Working through a minibinder for a Drosophila COMM domain-containing protein

The starting design is a 63-residue minibinder with four helices, modelled against a COMM domain-containing protein from Drosophila. Every structure and outcome here is computed, and none comes from a binding measurement.

Target: MDLLKNIDNKEIFVEVLHLAVDYLIGNITEKQTLRLSHKYGFQNPYDFLLATRTLSAFYMNYNLDIKRDDSTLFPYLSPEMNRLVPMVLAARQPEVATHKLECAKGTMLFMESFSWDTRLILGDSSFGENVHQVTTLNLNCRQNKTNRILFFEMNKEKLNSFISLLEKILEQ

Starting design: NLPTFSAEEIEDFVESAQKSGNTEALVTLLSPDSSISERKRAIREIFGGKPREVVRELKKAAQ

In silico complex, binder last:
């Protein structure tokens, strides 16, 4: 199985290279990568995932500061296609460098699951009804083989503001 | 136009999260001085690969 031999269009190849960077830095998931396989002409989605993961691993370990003949990086690619590989990395280097620093710190936190719980808290009966809502968000995360739990407590107004913030960031 | 949180509100979020650890990402996400790129990184650090799923579930909680 040759990872890249099925891609003979320069523009499509550049898109796949950018996708591999996105996979490396966590912008897309395995599921999203599998769904994109047909766009790039792969009949078997797992072949596309393997190609993407291999390119991502190559970029993680590639050093732009070391001069080398970049026309022969992958034996089944033309010299022109091979030269595109480090060019895309150079264009994306700030993002990759940030990702490498976070990995070197050993501090990357992964949310494995989450849950939420909403409670109604009743006020003092002497002053009538004072009911307010409290929501707790529990994130079950993993960091360096250690499980961590993150808790957030929010009233309804703060919860709605938090949701709006996330939505607007994710739209961009 | 991003929603903003006061310094007191950010401290309340951080105090709520203190028991769990990673408060730097939460401060970055909530701070009005943070760039969109910094906030996107913070979302990845807090929620991993499932931020849209979390938003969908939080909307259920807000109903």
């Amino acid at each position: 199985m040759d990872l890249l031999k099925n891609i003979d269009n320069k523009e499509i190849f550049v898109e796949v290279l950018h996708l591999a960077v996105d996979y490396l830095i966590g912008n897309i998931t395995e599921k999203q990568t599998l769904r994109l396989s047909h766009k790039y002409g792969f009949q078997n989605p797992y072949d596309f995932l393997l190609a993407t993961r291999t390119l991502s691993a190559f970029y993680m370990n590639y050093n732009l500061d070391i001069k080398r003949d970049d026309s022969t990086l992958f034996p089944y690619l033309s010299p022109e296609m091979n030269r595109l590989v480090p060019m895309v990395l150079a264009a994306r280097q700030p993002e990759v460098a940030t990702h490498k620093l976070e990995c070197a710190k050993g501090t990357m936190l992964f949310m494995e699951s989450f849950s939420w719980d909403t409670r109604l808290i009743l006020g003092d009966s002497s002053f009538g009804e004072n009911v307010h809502q409290v929501t707790t968000l529990n994130l079950n995360c993993r960091q360096n083989k250690t499980n961590r739990i993150l808790f957030f407590e929010m009233n309804k107004e703060k919860l709605n503001s938090f949701i709006s913030l996330l939505e607007k960031i994710l739209e961009q | 136009n991003l929603p903003t949180f006061s310094a007191e509100e950010i401290e309340d979020f951080v105090e709520s999260a203190q028991k769990s650890g990673n408060t730097e990402a939460l401060v970055t996400l909530l701070s009005p001085d943070s760039s969109i790129s910094e906030r996107k990184r913070a979302i990845r650090e807090i929620f991993g690969g499932k931020p849209r799923e979390v938003v969908r579930e939080l909307k259920k909680a807000a109903q």

The binder wraps around the target's C-terminal helix and reaches the neighbouring strands. Its N-terminal loop follows target Ser161, Leu165 and Lys168, helices 1 and 2 lie near Phe152, helix 3 meets Leu166 and Ile169, and helix 4 runs from Leu170 to Trp116. Each round mutates the best binder so far, called the reference, and is compared with it.

Problem 1. Does Leu2Trp/Asn22Trp favour binding or disfavour it?

Solution. It favours predicted binding, and this design becomes the reference. In the N-terminal loop, Leu2 touches only target Lys168, while Trp2 also covers Leu165 and Ile169. In helix 2, Asn22 touches only target Leu109, while Trp22 also reaches Leu139, Cys141, Leu150 and Phe152. Both rings plausibly bury greasy surface that the smaller residues leave open, though their shares of the gain cannot be separated.

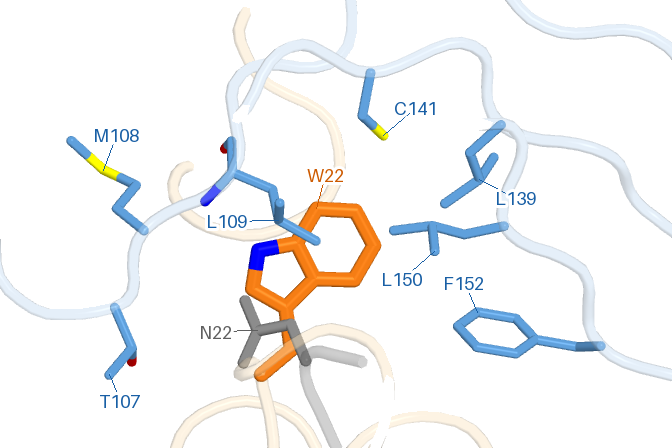
Asn22Trp near target Leu109, Leu139, Cys141, Leu150 and Phe152, with the old side chain gray, the new one orange and the target's residues blue. In every panel, a dashed line is a polar contact in that particular model; the text follows the consensus of the predictions, so the two can differ.

Problem 2. Were the binder to carry Asn1Ser/Glu57Phe, how would it fare against the target?

Solution. Likely worse than the reference, which stays. Ser1 keeps the backbone hydrogen bond that Asn1 makes to target Lys168. In helix 4, Glu57 rests against target Phe114 and hydrogen-bonds to Trp116 through both backbone and side chain. Phe57 touches both rings but makes neither bond, the likelier cost in this pair.

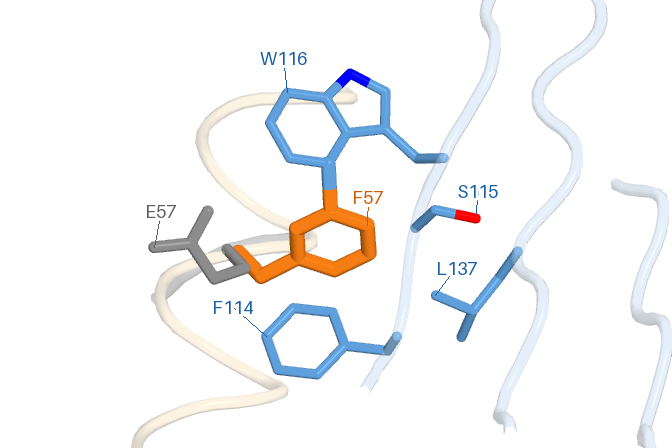
Glu57Phe near target Phe114 and Trp116, with the old binder laid onto the new pose.

Problem 3. Should I prioritize Phe5Met/Ala61Tyr when choosing which binders to make?

Solution. No, predicted binding falls sharply. In the reference, Phe5 of the N-terminal loop lies against target Ser161, Phe162 and Leu165, and Ala61 of helix 4 against Trp116. The variant has no reliable placement, so its contacts cannot be read. Losing the ring at 5 or crowding position 61 could each be responsible.

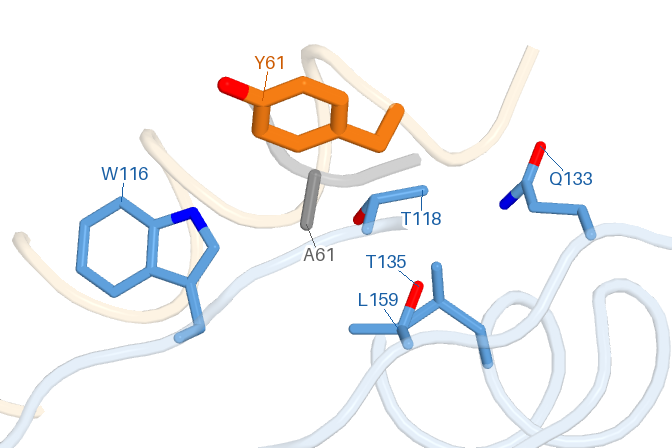
Ala61Tyr near target Trp116, Thr118, Thr135 and Leu159.

Problem 4. What does Ala61Leu alone do to binding?

Solution. It disfavours predicted binding. Leucine touches target Trp116 just as alanine does and finds no new partner, while the hydrogen bond from binder Glu57 to Trp116 disappears. The extra bulk seems to disturb the fit of helix 4.

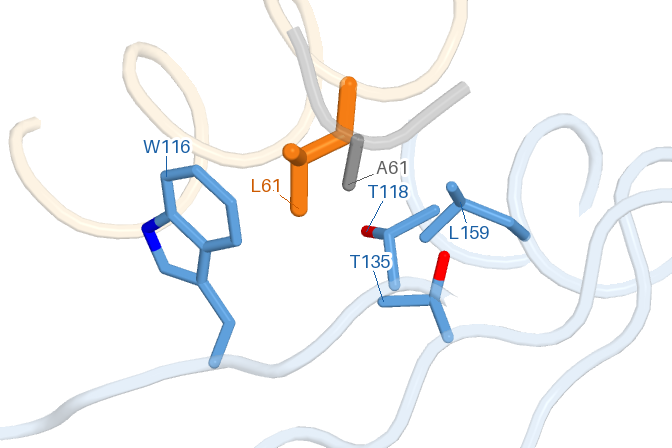
Ala61Leu near target Trp116, Thr118, Thr135 and Leu159.

Problem 5. How would a binder carrying Glu57Arg fare?

Solution. Likely worse than the reference. Arginine keeps the contact with target Phe114 but loses the hydrogen bonds to Trp116. Nearby, binder Glu53 leaves Phe114, and Leu58 trades target Leu159 for Phe114. Glutamate can accept a hydrogen bond from tryptophan's ring NH and arginine cannot, which may explain the decline.

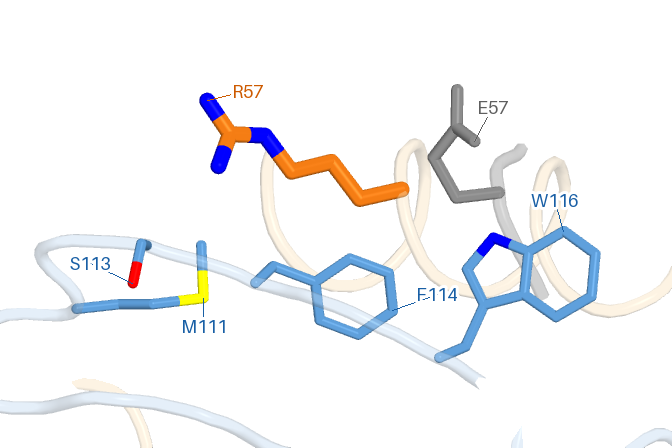
Glu57Arg near target Met111, Phe114 and Trp116.

Problem 6. Should I put Glu53Tyr/Leu58Phe high among the binders to make?

Solution. No, binding is expected to drop steeply. Both positions are in helix 4, where Glu53 touches target Phe114 and Leu58 nestles among Leu137, Leu159, Phe162 and Ile163. No dependable pose emerges for the variant. A rigid ring may not fit leucine's enclosed site, but Tyr53 could also be at fault.

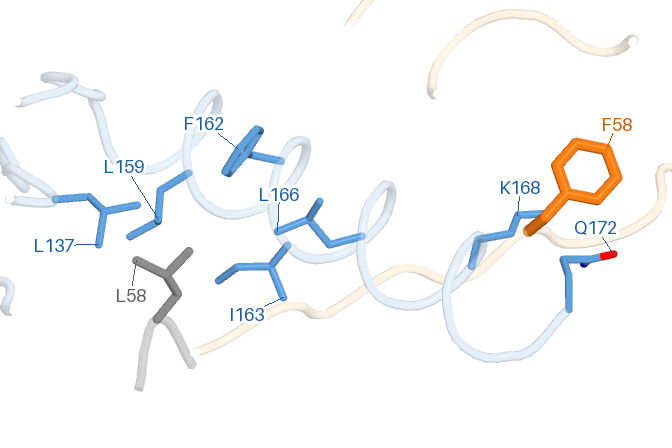
Leu58Phe near target Leu137, Leu159, Phe162 and Ile163, with the variant laid onto the earlier design's pose.

Problem 7. Does Lys59Ala favour binding or disfavour it?

Solution. Neither, the prediction suggests, so the reference stays. Lys59 in helix 4 lies along target Ile163 and forms a salt bridge with Glu167, whereas alanine only grazes Ile163. The bridge apparently adds little, as is common when charged groups can be satisfied by water instead.

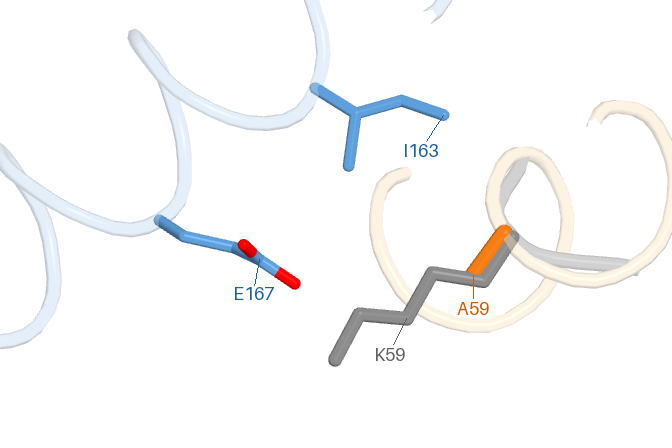
Lys59Ala near target Ile163 and Glu167.

Problem 8. Were the binder to carry Ile43Met, how would it compare?

Solution. Likely better than the reference, which it now replaces. This helix 3 position touches target Leu166, Ile169 and Leu170 both before and after, and binder Arg52 loses a hydrogen bond to the Leu170 backbone. The contacts thus do not explain the gain. Flexible, unbranched methionine may simply settle better into this hydrophobic patch.

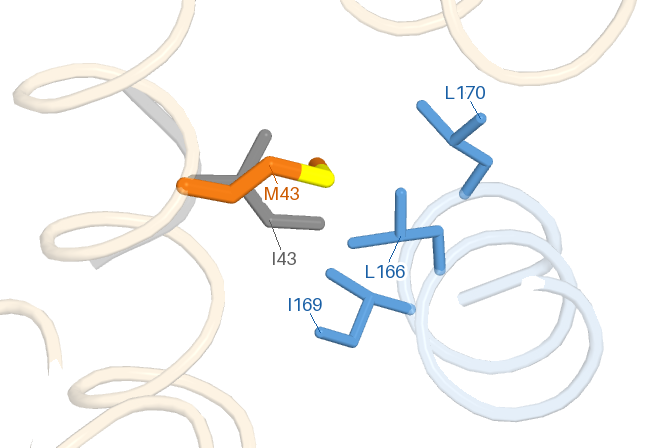
Ile43Met near target Leu166, Ile169 and Leu170.

Problem 9. Does Arg39Lys/Val54Ala deserve priority?

Solution. No, modelled binding falls a long way. Lysine in helix 3 keeps arginine's contact with target Ile169. In helix 4, Val54 touches target Phe114, but Ala54 touches Met111 instead. Other contacts rearrange too, with binder Trp22 leaving Leu139 and Phe47 leaving Met111. Shrinking the valine may loosen the hydrophobic packing, although neither mutation is tested alone.

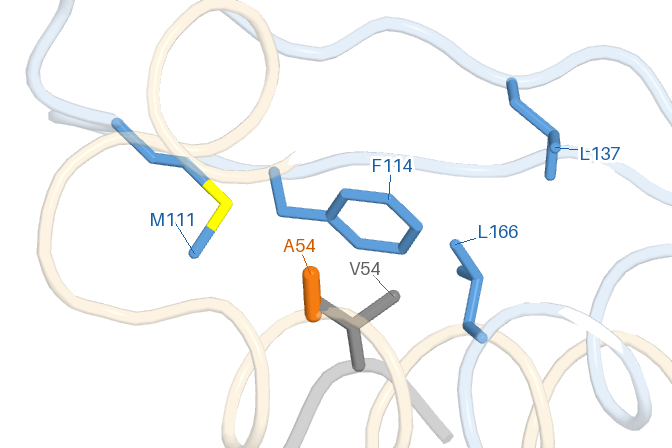
Val54Ala near target Met111, Phe114, Leu137 and Leu166.

Problem 10. Does Glu57Asp/Ala61Glu help or hinder binding?

Solution. It strongly hinders predicted binding. Asp57 touches target Phe114 and Trp116 but lacks the hydrogen bonds of Glu57, perhaps because it is shorter. Glu61 keeps alanine's contact with Trp116 and adds a hydrogen bond to Thr118, which evidently does not compensate. Either mutation could contribute, since the other replacements at both positions also come with poorer predictions.

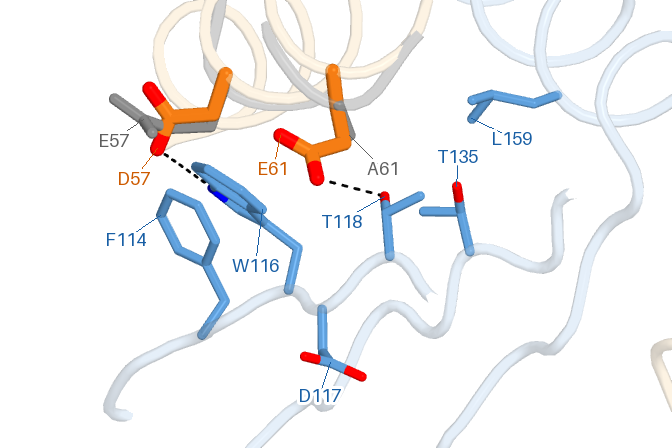
Glu57Asp/Ala61Glu near target Phe114, Trp116 and Thr118.

Problem 11. How would the binder do with Ala17Gly/Arg52Tyr?

Solution. Probably worse than the reference. Ala17 in helix 1 just brushes target Leu150, and Gly17 just brushes Phe152. In helix 4, Tyr52 meets target Leu170 as Arg52 does. These contacts say little about the loss, though glycine's tendency to destabilize helices is one possible cause.

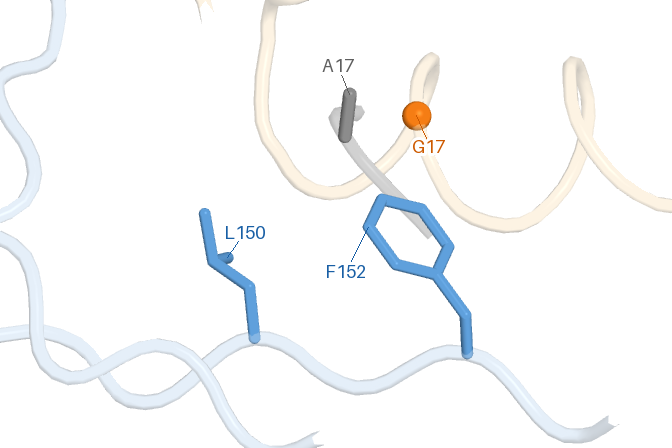
Ala17Gly near target Leu150 and Phe152.

Problem 12. Should I prioritize Arg39Gln/Glu45Ile?

Solution. Yes, predicted binding rises, and this design becomes the reference. Both positions are in helix 3. Gln39 keeps the contact with target Ile169, while position 45 goes from skimming Leu109 to skimming Met108. Elsewhere, binder Pro3 gains contact with Lys168 and the Gln18 backbone hydrogen-bonds to Arg148, while Leu26 leaves Phe152 and Leu29 leaves Leu165. Removing charges beside hydrophobic surface may help, but the contacts single out neither mutation.

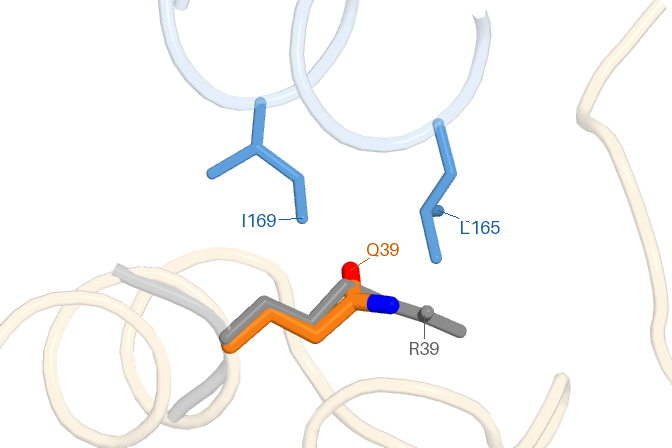
Arg39Gln near target Leu165 and Ile169.

Problem 13. Does Phe47Tyr favour binding or disfavour it?

Solution. It heavily disfavours predicted binding. Phe47 in helix 3 sits among target Met111, Leu139, Phe162 and Leu166, and with tyrosine the binder cannot be placed with confidence. The only addition is a hydroxyl, which this oily pocket probably has neither the room nor a hydrogen-bond partner for.

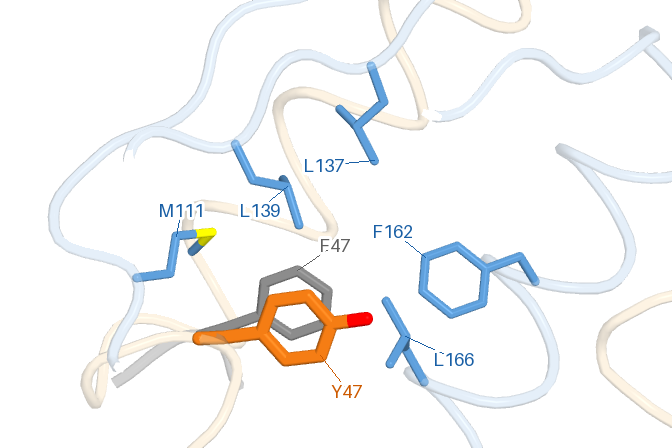
Phe47Tyr near target Met111, Leu137, Leu139, Phe162 and Leu166.

Problem 14. Were the binder to carry Ser20Pro, how would it fare?

Solution. Likely far worse than the reference. Ser20, in the loop before helix 2, touches target Leu109, and their backbones share a hydrogen bond. Pro20 makes no lasting contact, and binder Gln18 loses its bond to Arg148. Proline has no backbone NH and restricts the chain's shape, either of which could undo this pairing.

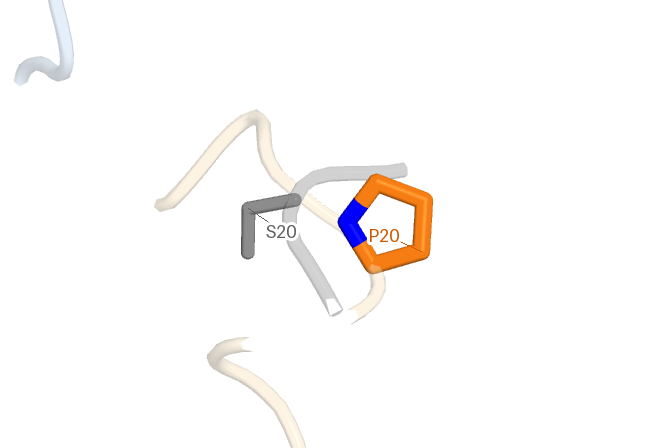
Ser20Pro, with the old binder laid onto the new pose and no target residue close enough to draw.

Problem 15. Is Glu9Asn one to prioritize?

Solution. No, computed binding falls. Glu9 in helix 1 lies against target Lys158, while Asn9 holds no consistent contact. The whole pose shifts: binder Trp2 leaves Lys168 and Ile169, and Phe5 moves onto Phe152. Glutamate's length and negative charge may help position the binder beside the lysine.

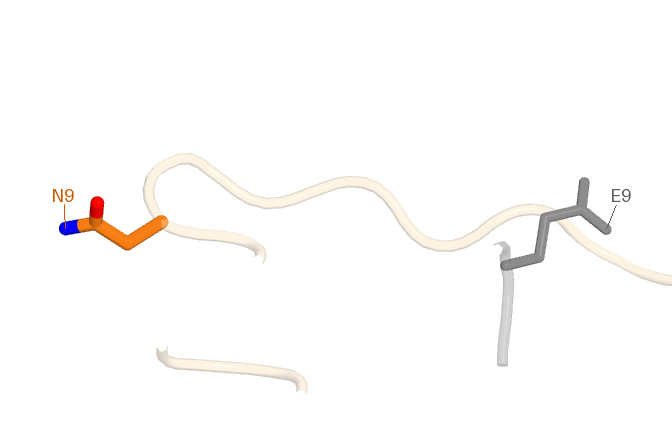
Glu9Asn, with the old binder laid onto the new pose and no target residue near enough to show.

Problem 16. Does Pro3Val strengthen binding or weaken it?

Solution. It greatly weakens predicted binding. Pro3 in the N-terminal loop fits against target Ser161, Ser164, Leu165 and Lys168, whereas valine retains only Ser161. Binder Leu26 regains Phe152, but that is not enough. Proline's ring probably holds the loop in a shape that follows the target helix.

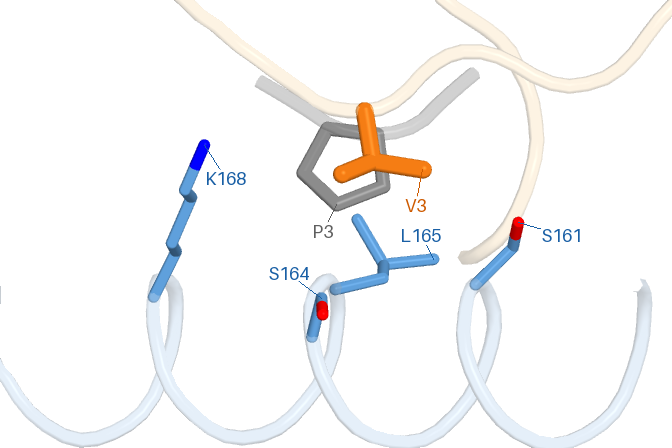
Pro3Val near target Ser161, Ser164, Leu165 and Lys168.

The best design overall comes from round 12 and carries Leu2Trp/Asn22Trp/Arg39Gln/Ile43Met/Glu45Ile. It is predicted to bind far better than the starting design, with a confidently modelled interface.

Final design: NWPTFSAEEIEDFVESAQKSGWTEALVTLLSPDSSISEQKRAMRIIFGGKPREVVRELKKAAQ

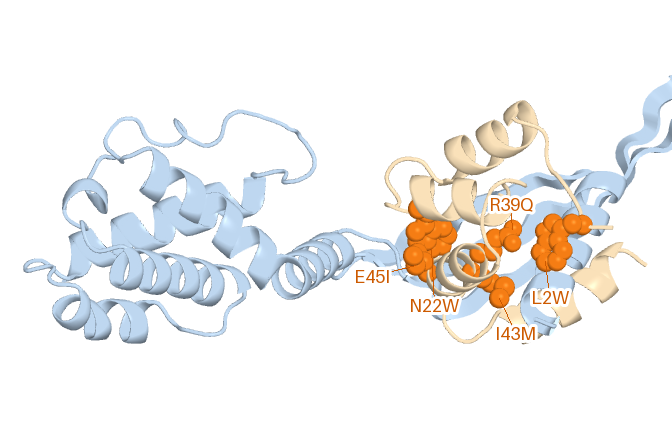
The whole final complex, with the target pale blue, the binder pale orange and the side chains that differ from the start as orange spheres.

For this target, the predictions favour close hydrophobic coverage of the C-terminal helix and adjoining strands. Binder Trp2 and Trp22, supported as a pair, spread over the target's Leu165 and Leu109 patches. Met43 suits target Leu166, Ile169 and Leu170, Phe47 fills the pocket by Leu139 and Phe162, and Pro3 follows the helix. Phe5, Val54 and Leu58 are worth keeping, though the evidence comes only from paired mutations, as it does for the uncharged Gln39 and Ile45.

Among polar contacts, the predictions favour binder Glu57 bonded to target Trp116, Glu9 beside Lys158, and a backbone at position 20 able to pair with Leu109. The Lys59 salt bridge appears dispensable. They argue against enlarging Ala61, adding a hydroxyl at 47, putting proline at 20 or removing it from 3.